# Minibinder substitutions against an HNH nuclease domain-containing protein

The target is an HNH nuclease domain-containing protein from the PVC group, possibly a single domain of it.

Target sequence: MYKHVLLDFQERKCFYCHDVLRGGIDVDHFIAWSRYPTDLGHNFVLAHPRCNNAKSDYLAAEQHLHKWAERNRLRSAELAERLRDANLPHENAASIRITEWAYEQVEKAHGQVWISDAEFQHLGVRWRELLVA

Starting binder: MSGLSDKRFDHLVAMVRRNPSLRRDPELAAELILIFFRAKGVDGREALRQAEEFLRRVPESVLSPETKAALLDAFAEELRQ

Co-folded model of the target and the binder:
Amino acid sequence: MYKHVLLDFQERKCFYCHDVLRGGIDVDHFIAWSRYPTDLGHNFVLAHPRCNNAKSDYLAAEQHLHKWAERNRLRSAELAERLRDANLPHENAASIRITEWAYEQVEKAHGQVWISDAEFQHLGVRWRELLVA
Amino acid sequence: MSGLSDKRFDHLVAMVRRNPSLRRDPELAAELILIFFRAKGVDGREALRQAEEFLRRVPESVLSPETKAALLDAFAEELRQ
């Protein structure tokens, strides 16, 4: 299952706030379903329900994007193996392309991205560097 | 039975409707549409077949005939890689 695979990758901590995951755990779309309606394993993270609810369908701020991109790049083969063993659809390149597209739309709209709780910031101009790094 | 269910068709139409900039960038739109179909684990040729069926069914009010033609060219280019 997604949860068991991702718990190990996140050291049993919430992707967004980094506090320990106890009790309720959401399997969250990093790029929300409402923005792109499909499931790819690289687009999932584990989060507290309250963090997931606060993020809603906003894009995550650059610090979250950086962690997501690094997980998918640095541990790509391991994550793909675990997702394959769980018989879960996945394609890292596709997930990166969807994410790039989503951030481009917010960039063009001069929109905001979600930090935590009710905190937002404007999307910076160098977010693409986080996807390649 | 068709490879494109009415539910998945509606979801993809809604995505295209919400994002009119896809009409201005057929190469990007083609990538996103092919990813949508490939995400169910089908190979690239089956994903292409489903994407072409999507274009046949989508109303002209969502994608003009000119845009559909550009997308077909972009699908073919994407598959060659």
């Amino acid at each position: 299952m997604y949860k068991h695979v991702l718990l190990d990758f996140q050291e049993r901590k919430c992707f967004y706030c980094h506090d320990v995951l106890r009790g309720g755990i959401d399997v969250d779309h990093f790029i929300a379903w409402s923005r792109y309606p499909t499931d790819l394993g690289h687009n999932f993270v584990l989060a507290h329900p309250r963090c997931n609810n606060a993020k809603s369908d906003y894009l995550a701020a650059e610090q979250h994007l950086h962690k997501w991109a690094e997980r998918n790049r640095l541990r790509s083969a391991e994550l793909a193996e675990r997702l394959r063993d769980a018989n879960l659809p996945h394609e890292n390149a596709a997930s990166i392309r969807i994410t790039e597209w989503a951030y481009e739309q917010v960039e063009k709209a001069h929109g905001q991205v979600w930090i935590s709780d009710a905190e937002f910031q404007h999307l910076g101009v160098r977010w693409r560097e986080l996807l390649v790094a | 039975m068709s490879g494109l269910s009415d539910k998945r068709f509606d979801h993809l139409v809604a995505m295209v409707r919400r994002n009119p900039s896809l009409r201005r960038d057929p190469e990007l739109a083609a990538e996103l549409i092919l990813i949508f179909f490939r995400a169910k684990g089908v190979d690239g040729r089956e994903a292409l077949r489903q994407a072409e069926e999507f274009l046949r069914r989508v109303p002209e009010s969502v994608l003009s005939p000119e845009t559909k033609a550009a997308l077909l060219d972009a699908f073919a280019e994407e598959l060659r890689q």

Every structure and outcome here is a model's prediction, not a laboratory measurement.

## Candidate 1

Problem: If the binder's arginine 18 goes to lysine and leucine 32 to valine, is predicted binding stronger or weaker?

Solution: Much weaker, so the starting design remains the template. Arg18 only grazes target Ser34, whereas Leu32 packs against target Tyr36, Ile98 and Trp101 and hydrogen-bonds to Tyr36 through its backbone. The candidate has no reliable pose. Valine may be too short, though either substitution could be responsible.

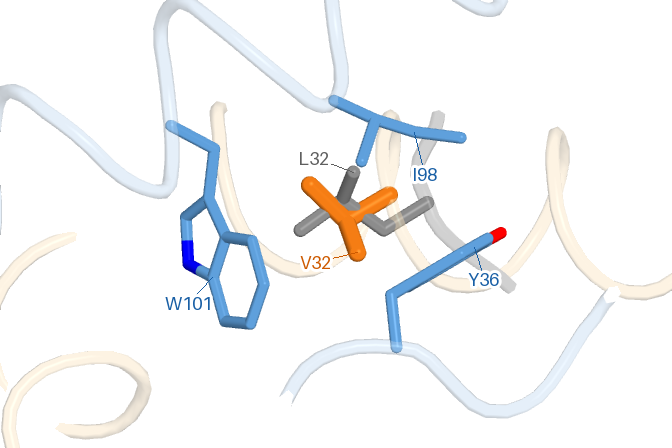
Leucine 32 to valine beside target Tyr36, Ile98 and Trp101, with the old side chain gray, the new one orange and target residues blue. Here and below, any dashes link polar atoms that lie close in one sampled model; a bond that most other predictions lack is treated as absent in the text.

## Candidate 2

Problem: What affinity change is expected from histidine 11 to tyrosine with isoleucine 35 to histidine?

Solution: A large decrease. In the template, His11 rests on target Trp33 and Pro37, and Ile35 on target Tyr36, Ala94, Arg97 and Ile98. Polar histidine may suit that largely hydrophobic patch poorly, but without a dependable pose the cause stays open.

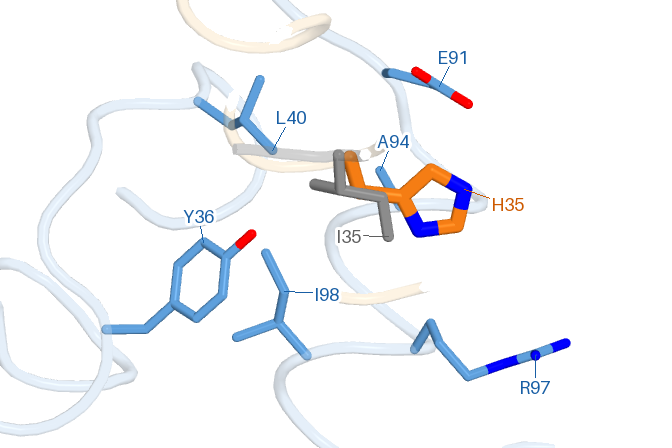
Isoleucine 35 to histidine, overlaid on the template's pose, near target Tyr36, Ala94, Arg97 and Ile98.

## Candidate 3

Problem: Is the variant with histidine 11 to leucine and serine 21 to aspartate predicted to be the better binder?

Solution: Yes, predicted better, and it becomes the template. Leu11 keeps the packing on target Trp33 and Pro37 with a nonpolar side chain. Asp21 retains serine's hydrogen bond to target Gln105 and adds one to Trp101. Either could help, although Met15 loses contact with target Pro37, and Leu32 with target Ile98.

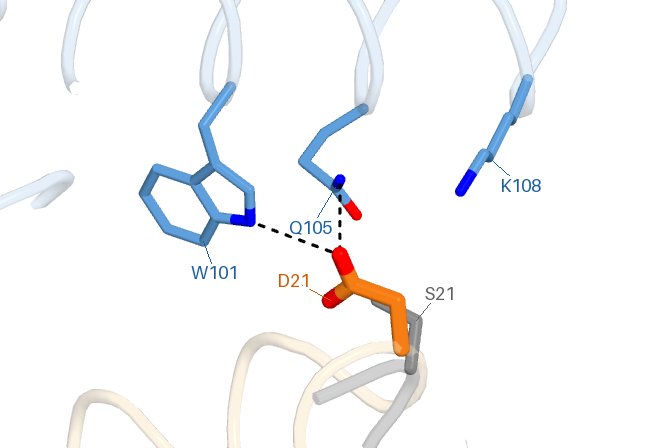
Serine 21 to aspartate near target Trp101, Gln105 and Lys108.

## Candidate 4

Problem: Would arginine 18 to lysine with leucine 32 to lysine disrupt predicted binding?

Solution: Yes, severely. Arg18 in this template hydrogen-bonds to the backbone of target Ser34, and Leu32 lies against target Tyr36 and Trp101. No convincing pose emerges. Burying a charge beside those rings is probably costly, though losing arginine may also matter.

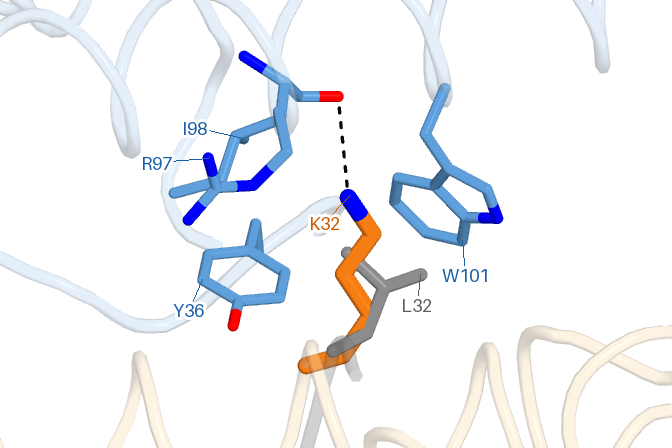
Leucine 32 to lysine among target Tyr36, Arg97, Ile98 and Trp101.

## Candidate 5

Problem: With methionine 15 to histidine and leucine 32 to tyrosine, is the modelled binder stronger or weaker?

Solution: Far weaker. Both original side chains pack on target Tyr36, and the candidate cannot be placed with confidence. Tyrosine may crowd leucine's space, while histidine makes position 15 more polar.

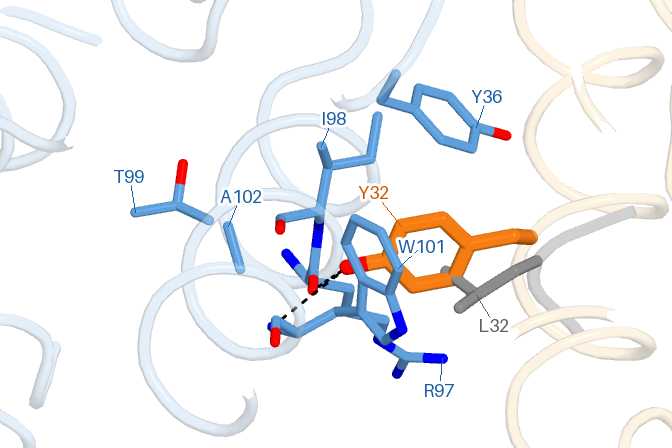
Leucine 32 to tyrosine near target Tyr36, Ile98, Trp101 and Ala102.

## Candidate 6

Problem: How is affinity expected to change with methionine 15 to tryptophan and glycine 44 to proline?

Solution: It increases, and both substitutions enter the template. Met15 packs only on target Tyr36, whereas Trp15 spans target Tyr36, Pro37 and Trp101 and hydrogen-bonds to the Arg35 backbone. Leu32 regains target Ile98, while Asp21 loses its hydrogen bonds and Leu22 its packing on target Trp101. Position 44, in the fourth helix, makes no lasting contact either way, so the broad indole ring is the likelier contributor.

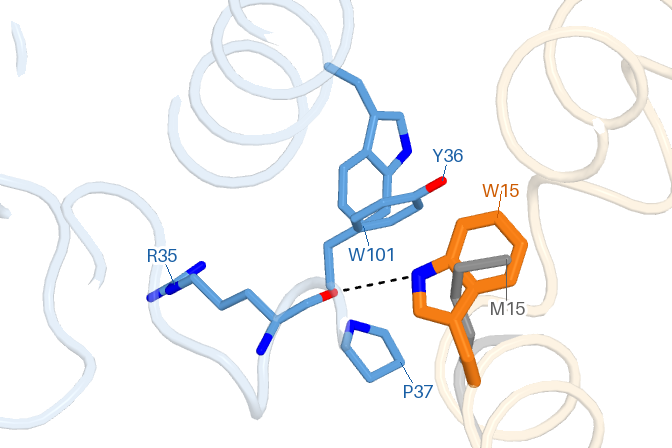
Methionine 15 to tryptophan against target Arg35, Tyr36, Pro37 and Trp101.

## Candidate 7

Problem: Is the asparagine 19 to serine variant predicted to bind better?

Solution: No, predicted worse. Asn19, in the loop after the first helix, packs on target Trp101. The shorter serine hardly reaches that ring, which plausibly explains the loss.

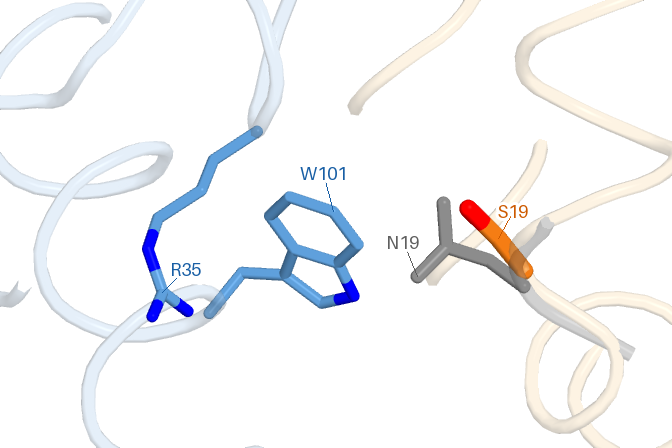
Asparagine 19 to serine near target Arg35 and Trp101.

## Candidate 8

Problem: Would leucine 32 to isoleucine with alanine 39 to threonine disrupt modelled binding?

Solution: Yes, badly. Ile32 keeps the contacts with target Tyr36 and Trp101 but trades Ile98 for Arg97. Thr39 loses alanine's packing on target Thr38 and Leu40. Both new residues branch near the backbone, which may fit these third-helix sites poorly; their effects cannot be separated.

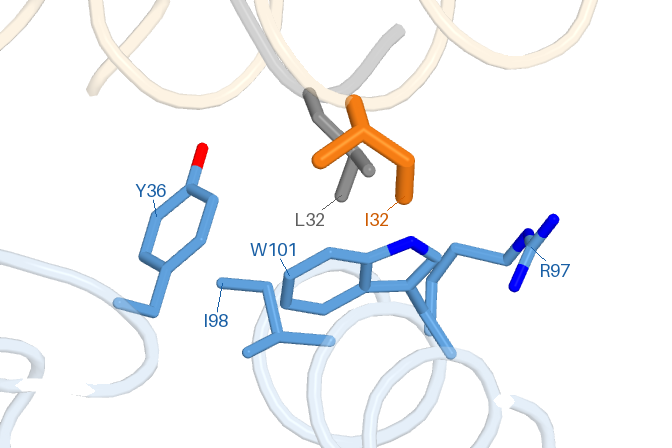
Leucine 32 to isoleucine among target Tyr36, Arg97, Ile98 and Trp101.

## Candidate 9

Problem: Does alanine 39 to asparagine give a stronger or weaker predicted binder?

Solution: Weaker. Asn39 still touches target Leu40 and replaces packing on target Thr38 with a hydrogen bond. That bond apparently does not repay the cost of a larger, polar group against this loop.

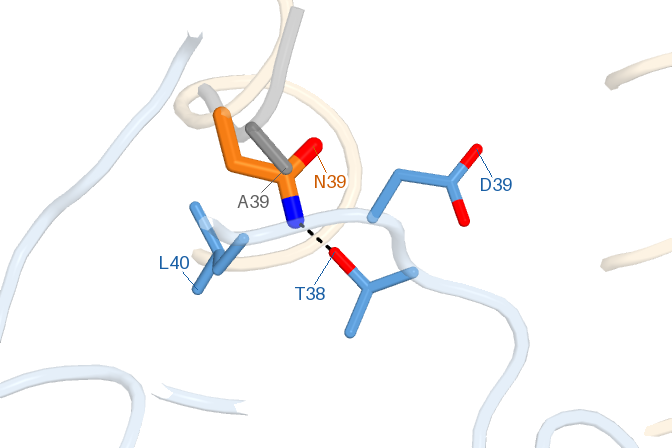
Alanine 39 to asparagine beside target Thr38, Asp39 and Leu40.

## Candidate 10

Problem: What is the expected affinity change for tryptophan 15 to methionine with leucine 32 to alanine?

Solution: A steep decrease. Both template residues pack on target Tyr36 and Trp101, and shrinking them together probably hollows out the interface. No trustworthy pose remains.

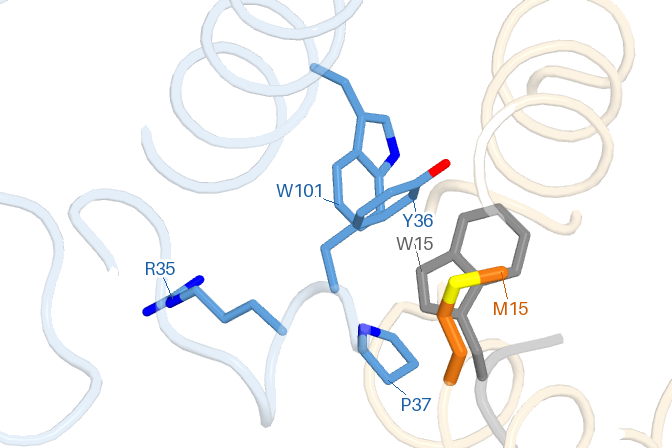
Tryptophan 15 to methionine near target Arg35, Tyr36, Pro37 and Trp101.

## Candidate 11

Problem: Is a better binder predicted from glutamate 31 to serine with isoleucine 35 to valine?

Solution: No, a far worse one. Glu31 packs on target Arg97 and forms a salt bridge with it, where Ser31 offers only a hydrogen bond. Val35 keeps target Tyr36, Ala94 and Ile98 but misses Arg97. Both substitutions thus seem to loosen the hold on the same arginine.

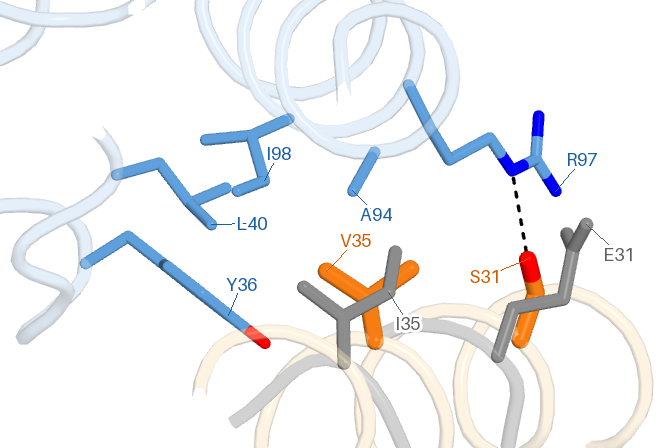
Isoleucine 35 to valine and glutamate 31 to serine near target Tyr36, Ala94, Arg97 and Ile98.

## Candidate 12

Problem: Would isoleucine 35 to threonine disrupt predicted binding?

Solution: Yes, severely. Thr35 touches only target Ala94, giving up Tyr36, Arg97 and Ile98. This lone substitution suggests that the site needs isoleucine's hydrophobic bulk.

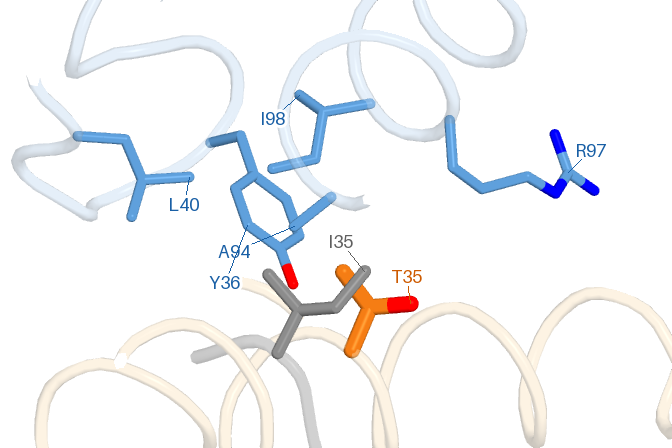
Isoleucine 35 to threonine near target Tyr36, Ala94, Arg97 and Ile98.

## Candidate 13

Problem: With alanine 39 to phenylalanine, is computed binding stronger or weaker?

Solution: Much weaker. Alanine's packing on target Thr38 and Leu40 disappears, and the ring finds no stable contact. As the polar replacements also fare poorly, size seems to be the limit here.

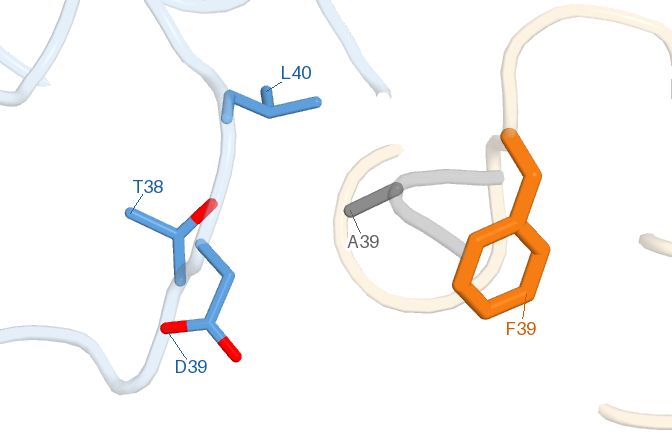
Alanine 39 to phenylalanine beside target Thr38, Asp39 and Leu40.

## Candidate 14

Problem: What affinity change is expected for leucine 32 to arginine?

Solution: A large decrease. Leucine sits among target Tyr36, Ile98 and Trp101, and replacing it is enough by itself to leave no credible pose. A long, charged side chain probably cannot settle into that hydrophobic pocket.

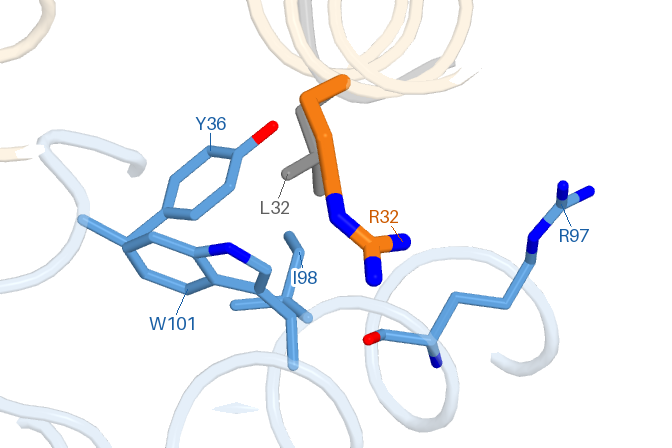
Leucine 32 to arginine among target Tyr36, Arg97, Ile98 and Trp101.

## Candidate 15

Problem: Is the lysine 40 to histidine variant predicted to be the better binder?

Solution: Yes, predicted better, and it is the new template. Lys40, late in the third helix, merely brushes target Pro89, while His40 hydrogen-bonds to the backbone of target Pro37. Binder Phe36 gains packing on target Tyr36, although Leu32 loses target Ile98 and Ile35 loses target Tyr36. A firmer hold on the target's loop may outweigh those losses.

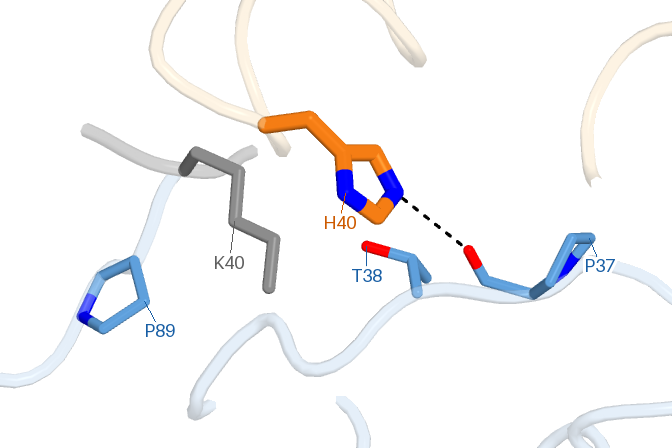
Lysine 40 to histidine near target Pro37, Thr38 and Pro89.

## Candidate 16

Problem: Would aspartate 21 to tyrosine with phenylalanine 36 to alanine disrupt modelled binding?

Solution: Yes, greatly. Asp21 scarcely contacts target Gln105 and Lys108, while Tyr21 hydrogen-bonds to target Trp101 and Gln105 and packs on the latter. Ala36 keeps its backbone hydrogen bond to target Tyr36 but loses the packing, and His40's bond to target Pro37 goes too. Removing the phenyl ring is the likelier cause, though it is not tested alone.

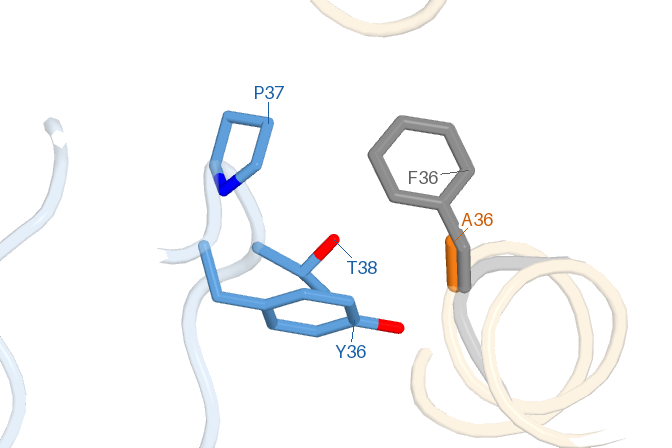
Phenylalanine 36 to alanine beside target Tyr36, Pro37 and Thr38.

## Candidate 17

Problem: Does tryptophan 15 to methionine alone make predicted binding stronger or weaker?

Solution: Weaker. Met15 retains target Tyr36 but loses Pro37, Trp101 and the hydrogen bond to the Arg35 backbone. Leu22 regains target Trp101, while Phe36 stops packing on target Tyr36. This reversal supports tryptophan's own contribution to the earlier gain.

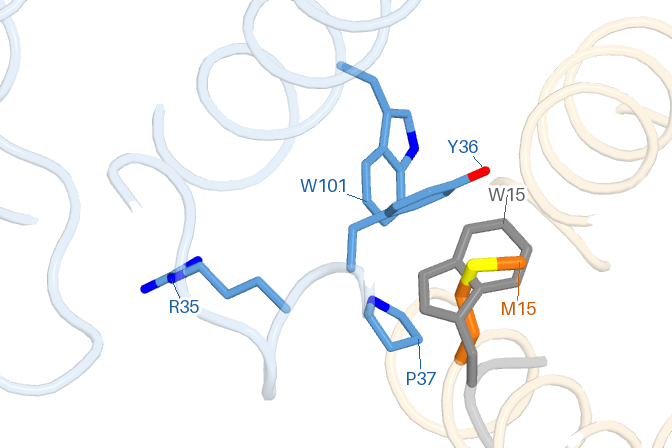
Tryptophan 15 to methionine beside target Arg35, Tyr36, Pro37 and Trp101.

## Candidate 18

Problem: How is affinity expected to change with glutamate 31 to proline and phenylalanine 36 to valine?

Solution: It decreases. Pro31 loses the salt bridge and most contact with target Arg97, and may strain the third helix. Val36 packs on target Tyr36 and Thr38 but loses its backbone hydrogen bond. His40 switches its bond from target Pro37 to Thr38, and Leu32 gains target Arg97 and Ile98, apparently too little to compensate.

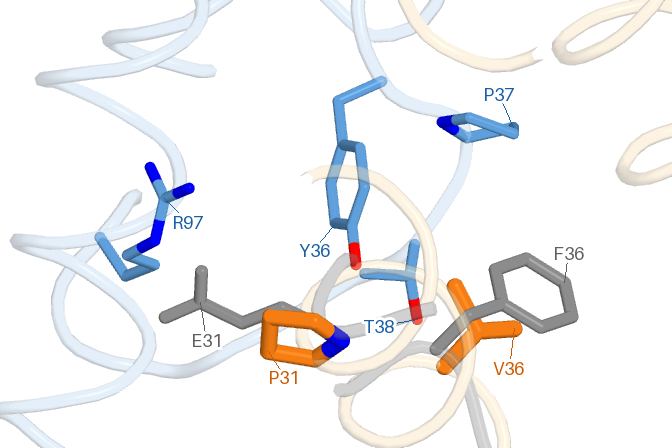
Phenylalanine 36 to valine and glutamate 31 to proline near target Tyr36, Pro37, Thr38 and Arg97.

## What the target wants

The best design is candidate 15, which carries Leu11, Trp15, Asp21, His40 and Pro44. It is predicted to bind far better than the starting design, with a confidently modelled interface.

Final binder: MSGLSDKRFDLLVAWVRRNPDLRRDPELAAELILIFFRAHGVDPREALRQAEEFLRRVPESVLSPETKAALLDAFAEELRQ

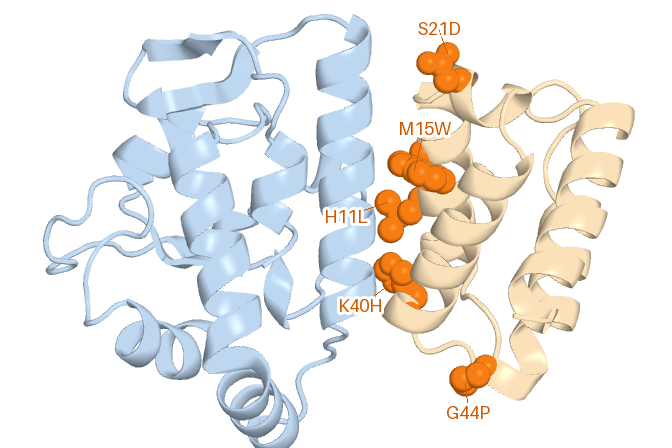
The final complex, with the target pale blue, the binder pale orange and side chains that differ from the start as orange spheres.

The predictions favor a hydrophobic core against target Tyr36, Trp101 and Ile98: a broad tryptophan at binder position 15, leucine at 32, isoleucine at 35 and probably phenylalanine at 36. Asn19 and Leu28 also cover target Trp101, Leu11 rests on target Trp33, and a small alanine at 39 fits against target Leu40.

Around this core, the favored design has salt bridges from Glu31 to target Arg97 and from Arg38 to target Glu91. Trp15, Arg18 and His40 hydrogen-bond to the target backbone at Arg35, Ser34 and Pro37, respectively.

The predictions argue against enlarging Ala39, shortening Trp15 or Asn19, making position 35 smaller and polar, or putting a positive charge at 32. Every candidate that replaces Leu32, Ile35, Glu31 or Phe36 fares worse, though often alongside a second substitution. An added hydrogen bond is no guarantee of a predicted gain when packing is lost.